# Nanobody mutations against RNA polymerase subunit sigma-24

A phenylalanine, set among other aromatic side chains and bordered by charged ones, marked the largely helical site examined here. The target was RNA polymerase subunit sigma-24 from Spirochaetota, possibly a single domain of it, and the binder was a 115-residue nanobody. All structures and binding outcomes below were computed, and none was measured in an assay.

Target sequence: MNVGKNEYFTQVFDAHYTLLMRVVYRITGREDVAEEIVQEAFIKYYERVDILPRDEGVKYWLLRVVRNLALNYEKRRGRERKAVEKFFHETRTVSTHEGESSLLKQVAVEEVQAALLEVPYNLRIVLILKEYAGFNYQEIAQMLGITEGNVKVRVHRARTQLGQHLNKGEV

Starting nanobody: QVQLQESGGGLVQAGGSLRLSCAVSGITVSRKFMYWYRQAPGKQRELVAIIIGNDLTVYADSAKGRFTISRDNTKNTVYLQMDNLKPEDTAVYYCNAIRLGTKYWGQGTQVTVSS

Predicted starting complex, target first:
């Protein structure tokens, strides 16, 4: 049964929104940024819904779009961090990372997310797709346009670097 | 805590209009994906309208041209204006939002359209 453009869009949205939000939130560490990126990805999809195939490839198309948008955010965040550091000479934080709560469990979760943000983007994204989104190596390779072997190497390196940042325990 | 409360339902004659409201707390409605669903007796819940980002709206074919989704950021409220109502629009209408992969639903408001 061929459904209309708008009904099909809502089916795609319902099927993939949650996954995209989880992935992008882990990449960026910020809910507001993740929502903006995922919204933009679905807006771009809606503009093309009549010309893109109605198949499982839509998941990979959406993931590539959010990956590219998240990369642009990462580049902008790097420039903003340098500018802030230059003007204010930030050397430490008095509170725990993103810690608005006194709960020790919430602090530990925030430390993992903070450590994840220290992993370079090209490693961070493969780790997130593998560990948090549940994709296999072949799916990640197809999505990112790299070899399956390269994905395996990047996941290994990402796990190693994440562990190194967690073990440092810096505030 | 995210909470949604629908209101504005009721009994209306065919051809009439109703405006549903969804009061939201725990998140701001500005720039969020906000939705209206409906469920008629014995049927599965179906999407009626989405509002995305600033102004992109998407409607199910059954609602297109008759229903309008909107939001008022100062009142943190989402609306569904329903015009030219038909008996087949009779259903419980639900407001919905998603935050970080978790779906939040309201309690629903009954709309009954008599001929």
């Amino acid at each position: 049964m061929n459904v209309g453009k708008n009904e099909y869009f809502t089916q795609v949205f319902d099927a993939h929104y949650t996954l995209l939000m989880r992935v992008v939130y882990r990449i960026t560490g910020r809910e507001d940024v993740a929502e903006e990126i995922v919204q933009e990805a679905f807006i771009k999809y809606y503009e093309r819904v009549d010309i893109l195939p109605r198949d499982e490839g839509v998941k990979y198309w959406l993931l590539r779009v959010v990956r590219n948008l998240a990369l642009n955010y990462e580049k902008r965040r790097g420039r903003e961090r340098k500018a802030v550091e230059k003007f204010f000479h930030e050397t430490r934080t008095v509170s725990t990372h993103e810690g608005e709560s006194s709960l020790l469990k919430q602090v530990a979760v925030e430390e993992v997310q903070a450590a994840l943000l220290e992993v370079p983007y090209n490693l961070r994204i493969v780790l997130i797709l593998k560990e948090y989104a549940g994709f296999n190596y072949q799916e990640i390779a197809q999505m990112l346009g790299i070899t399956e072997g390269n994905v395996k190497v990047r996941v290994h390196r990402a796990r190693t670097q994440l562990g190194q940042h967690l073990n440092k325990g810096e505030v | 805590q995210v909470q949604l409360q629908e209101s504005g339902g009721g009994l209306v004659q065919a051809g009439g209009s109703l405006r549903l409201s969804c009061a939201v707390s725990g998140i701001t409605v500005s720039r969020k994906f906000m939705y209206w669903y409906r469920q008629a007796p014995g049927k599965q819940r179906e999407l009626v309208a989405i509002i995305i980002g600033n102004d992109l709206t998407v409607y199910a074919d059954s609602a297109k041209g008759r229903f309008t989704i909107s939001r008022d950021n100062t009142k943190n409220t989402v609306y569904l204006q329903m015009d030219n109502l038909k008996p087949e629009d009779t259903a419980v209408y639900y407001c919905n939002a998603i935050r970080l992969g978790t779906k939040y639903w309201g309690q629903g408001t009954q709309v009954t359209v008599s001929s």

Residues were numbered sequentially along each chain, without an antibody numbering scheme. Every mutation was in the nanobody, and each mutant was built from and compared with the reference, the best design up to that point. The first reference was the starting nanobody, which had no reliably modelled binding position.

## G53R/L56Q

G53R/L56Q scored below the reference. It added a long, positive side chain to CDR2 and exchanged a hydrophobic one in the same loop for an amide. Neither design could be placed confidently on the target, so no contact explained the difference.

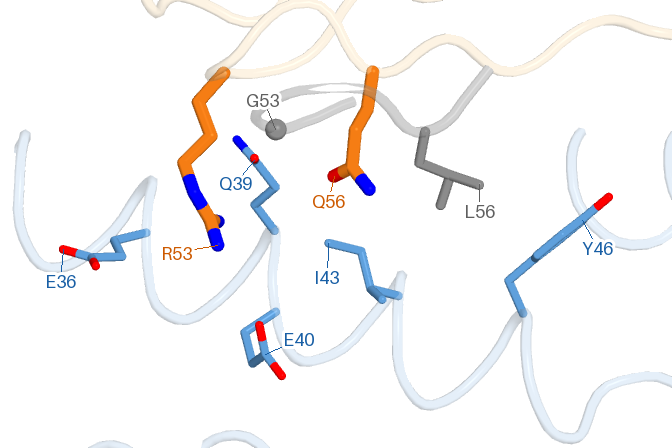
G53R/L56Q with target E36, Q39, E40, I43 and Y46, showing old side chains in gray, new ones in orange and target residues in blue. These views use one predicted model apiece and draw its polar contacts as dashes; some don't hold up in repeat predictions, and the text doesn't count them.

## R31E/Y59F

Predicted affinity fell with R31E/Y59F. The pair reversed a charge in CDR1 and removed a hydroxyl from CDR2. The binding position remained uncertain, and the two effects could not be separated.

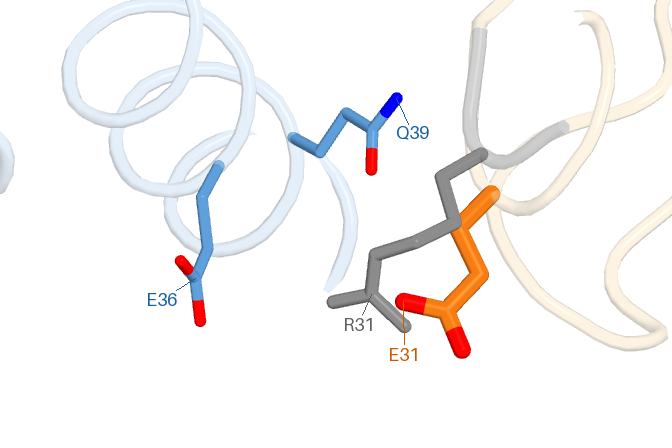
R31E with target E36 and Q39.

## F33W

F33W was expected to reduce affinity. Enlarging this CDR1 aromatic ring did not produce a dependable model of the complex, leaving the structural cause unknown.

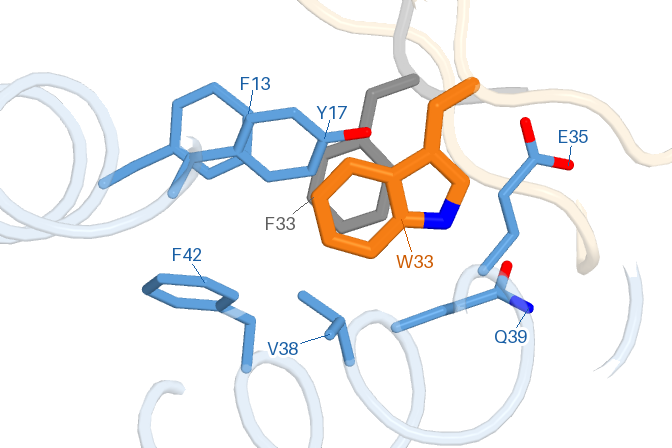
F33W with target F13, Y17, V38, Q39 and F42.

## K32Y

The K32Y mutant scored below the reference. An aromatic ring replaced a flexible, positive side chain in CDR1, but there was again no settled interface from which to read a reason.

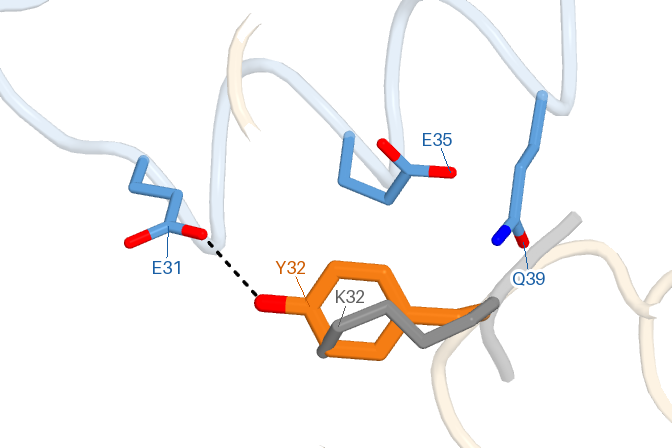
K32Y with target E31, E35 and Q39.

## F33M/Y35M/G101D

Predicted affinity rose sharply with F33M/Y35M/G101D, and a defined interface appeared. In CDR1, M33 lay against target F13, Y17, V38 and Q39, while its backbone formed hydrogen bonds to target E35 and Q39. Nanobody M35 also touched target F13, and D101 in CDR3 formed a salt bridge with target R22.

Flexible methionines may have fitted around the target's rings more easily than the original aromatics, with the aspartate supplying a complementary charge. No mutation could be credited alone. All three were carried forward in the new reference.

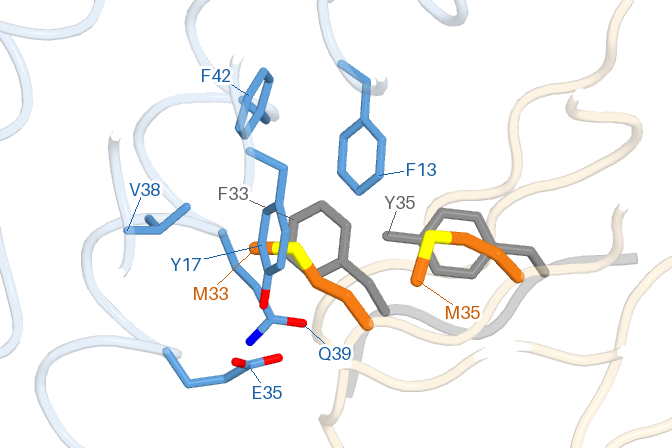
F33M/Y35M with target F13, Y17, E35, V38 and Q39.

## L56S/D101E

L56S/D101E was expected to reduce affinity. In CDR2, L56 had rested on target I43 and Y46, whereas the small, polar serine made no lasting contact. Nanobody E101 preserved the salt bridge to target R22, so the missing hydrophobic packing was the likelier cause. Elsewhere, nanobody R31 lost a salt bridge to target E36, and the M33 backbone lost its hydrogen bonds to target E35 and Q39.

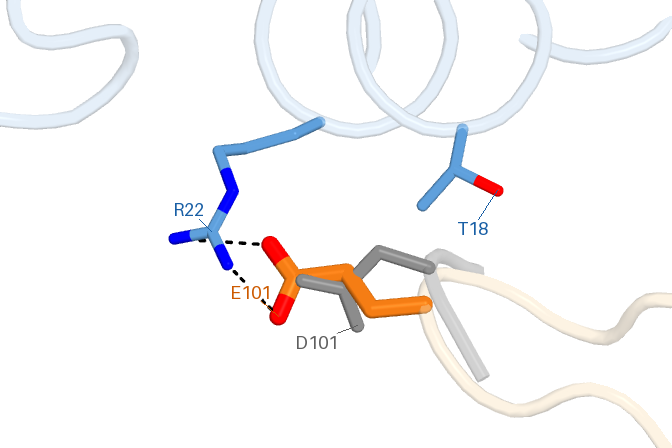
D101E with target T18 and R22.

## M33Y/L56Y/K103L

M33Y/L56Y/K103L scored far below the reference and had no credible binding position. Tyrosines replaced both the CDR1 methionine beside target F13 and the CDR2 leucine on target I43 and Y46. In CDR3, leucine removed the charge with which K103 had paired with target D14. Crowding or the lost salt bridge could have been responsible.

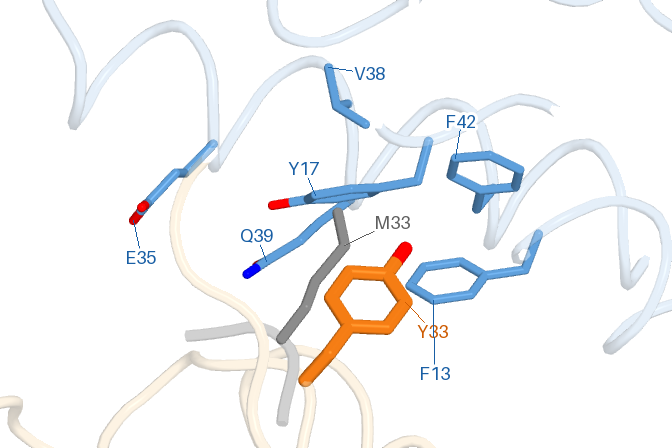
M33Y with target F13, Y17, V38, Q39 and F42.

## V58L/D101T

Predicted affinity fell steeply with V58L/D101T, and the complex could no longer be modelled with confidence. In CDR2, V58 had sat against target N6, F9 and Y46, where a longer leucine may have fitted poorly. Threonine at nanobody position 101 could not preserve the salt bridge to target R22. Neither explanation was tested separately.

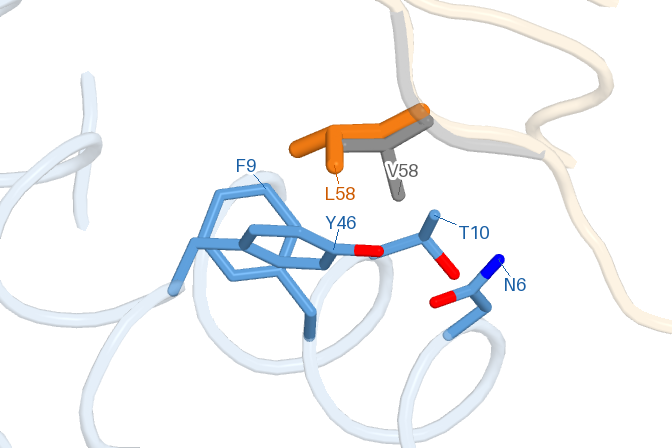
V58L laid onto the earlier design's pose, with target N6, F9, T10 and Y46.

## M33Y/L100I

M33Y/L100I scored below the reference. Nanobody Y33 still touched target F13, Y17 and Q39 and formed hydrogen bonds to the backbone of V38 and Q39, but methionine's packing on V38 and backbone bond to target E35 were gone. In CDR3, I100 met target Y25 and E31, as leucine had.

The nanobody also lost the R31 salt bridge to target E36, I52 packing on target I43 and the G53 backbone bond to target Q39. The rigid ring may have displaced neighbouring loops, although the isoleucine could also have contributed.

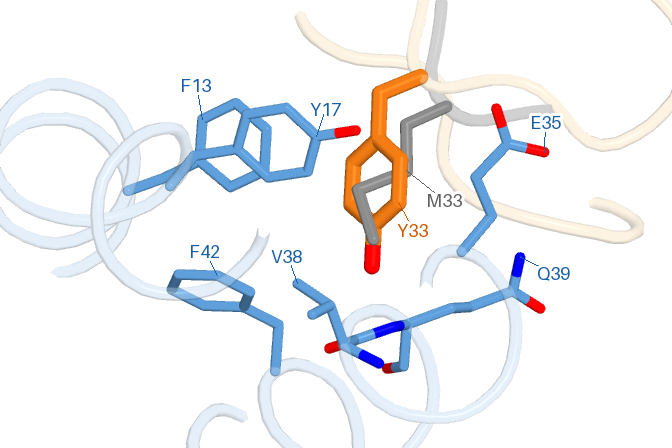
M33Y with target F13, Y17, E35, V38 and Q39.

## M33L/I50V/I98K

A large drop in predicted affinity followed M33L/I50V/I98K, which left no trustworthy interface. A branched side chain replaced the CDR1 methionine, and valine shortened the CDR2 residue that had contacted target T10 and F13. Lysine introduced a charge in CDR3 where I98 had packed against target Y17. Any of these could have disturbed the fit around the target's aromatic rings.

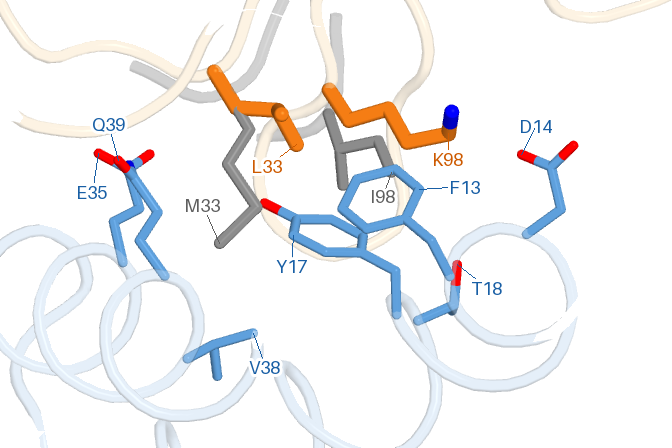
M33L/I98K with target F13, D14, Y17, T18 and V38.

## K32R

K32R was expected to enhance affinity. In CDR1, lysine had only rested against target E35, whereas arginine also formed a salt bridge with it. The longer reach and broad guanidinium group probably suited this acidic spot.

In CDR3, N96 gained a hydrogen bond to target Y17, and I98 gained packing on target T18 and M21. These changes came with the loss of the M33 backbone bond to target Q39 and of nanobody I52 contacts with target F9 and Q39. The mutant became the reference.

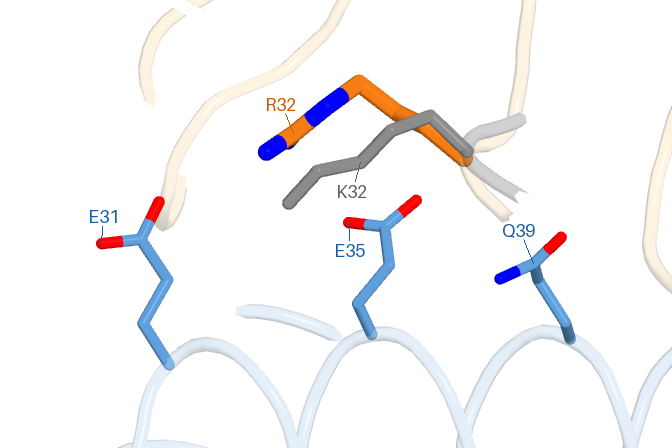
K32R with target E31, E35 and Q39.

## R99T

R99T scored far below the reference. In CDR3, R99 had packed against target E31 and formed a salt bridge with it; with threonine, the nanobody had no reliable placement. Because this mutation was made alone, it pointed directly to the importance of the arginine, probably for both its charge and its length.

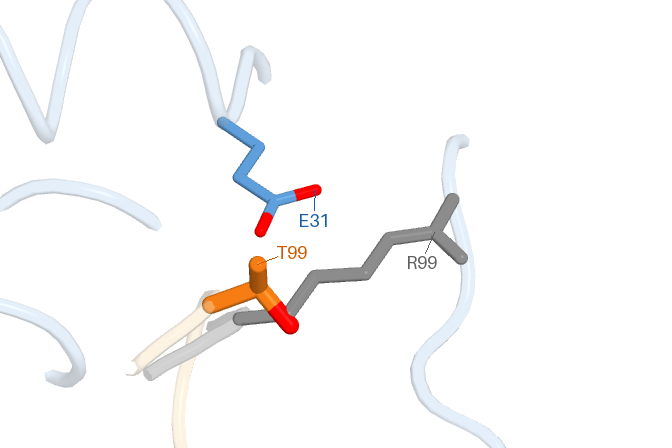
R99T with target E31.

## R31A/I52R

Predicted affinity fell markedly with R31A/I52R, and the binding position became uncertain. In CDR1, R31 had bonded to target Q39 through its backbone, which alanine could in principle also do. In CDR2, I52 had packed on target I43, an unpromising neighbour for a charged arginine. This made I52R a plausible cause, without excluding the loss of the R31 side chain.

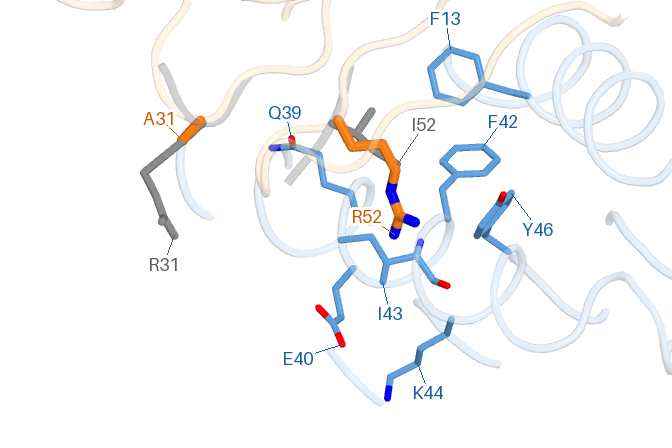
R31A/I52R laid onto the earlier design's pose, with target Q39, E40, F42, I43 and K44.

## L56F/L100Y

L56F/L100Y scored above the reference. Both aromatics kept the partners of the leucines they replaced: F56 in CDR2 met target I43 and Y46, and Y100 in CDR3 met target Y25 and E31. Nanobody I52 also regained contact with target Q39. Broader rings may have covered these tyrosine-bearing patches more fully, although their separate contributions were unknown. Both were kept in the new reference.

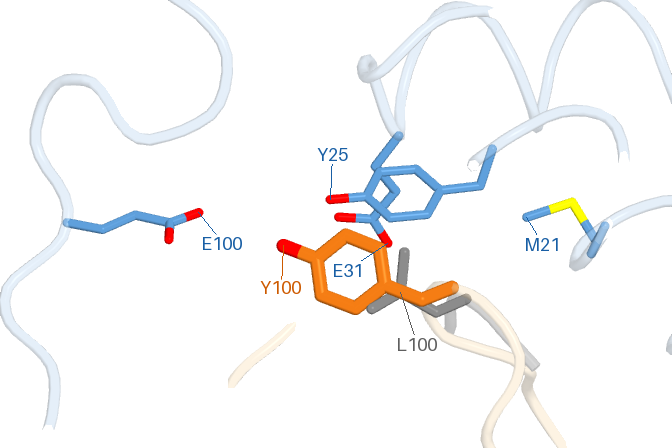
L100Y with target M21, Y25 and E31.

## I50L

Predicted affinity was essentially unchanged by I50L. In CDR2, leucine kept isoleucine's packing on target F9 and F13 but not on T10, suggesting some tolerance in side-chain shape. The reference retained I50.

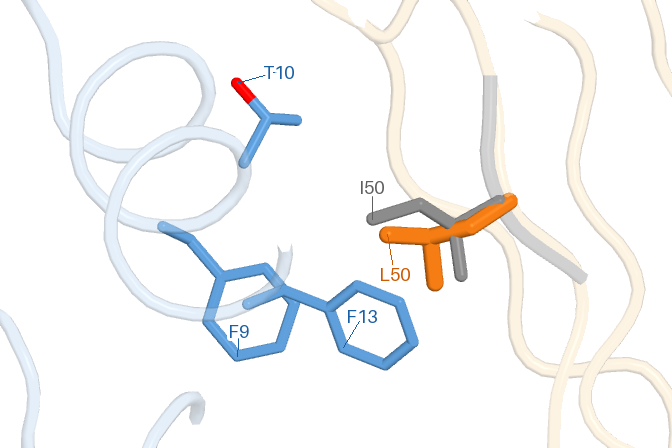
I50L with target F9, T10 and F13.

## The final design and the site's preferences

The best design carried K32R/F33M/Y35M/L56F/L100Y/G101D. It scored far above the starting nanobody and had a confidently predicted interface.

Final nanobody: QVQLQESGGGLVQAGGSLRLSCAVSGITVSRRMMMWYRQAPGKQRELVAIIIGNDFTVYADSAKGRFTISRDNTKNTVYLQMDNLKPEDTAVYYCNAIRYDTKYWGQGTQVTVSS

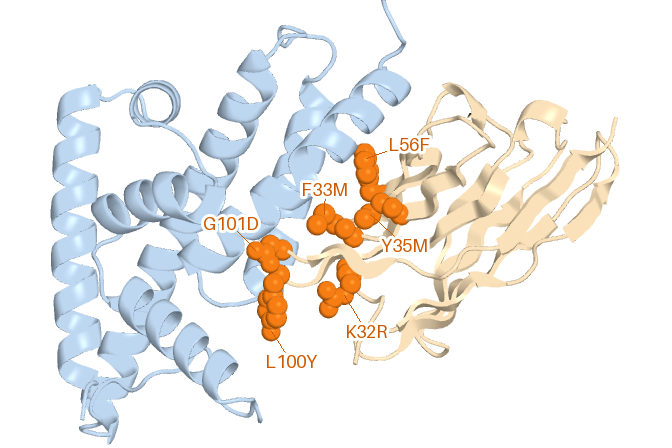
The final complex, with the target in pale blue, the nanobody in pale orange and side chains that differ from the start as orange spheres.

The predictions favored flexible or aliphatic hydrophobic side chains over target F9, F13, Y17 and M21, supplied by nanobody M33, M35, I50 and I98. On either side, they favored aromatics at nanobody positions 56 and 100, facing target Y46 and Y25, with I52 and V58 completing the CDR2 packing. Charge pairing surrounded this core: nanobody R32 reached target E31 and E35, R99 paired with target E31, and D101 with target R22. The backbones of nanobody R31 and G53 bonded to target Q39, while framework Y37 and L47 met target D14.

The clearest change to avoid was replacing nanobody R99 with a short, neutral residue. Evidence from combined mutations also weighed against replacing M33, putting a small polar residue at position 56, introducing charge at 52 or 98, and removing the acid at 101.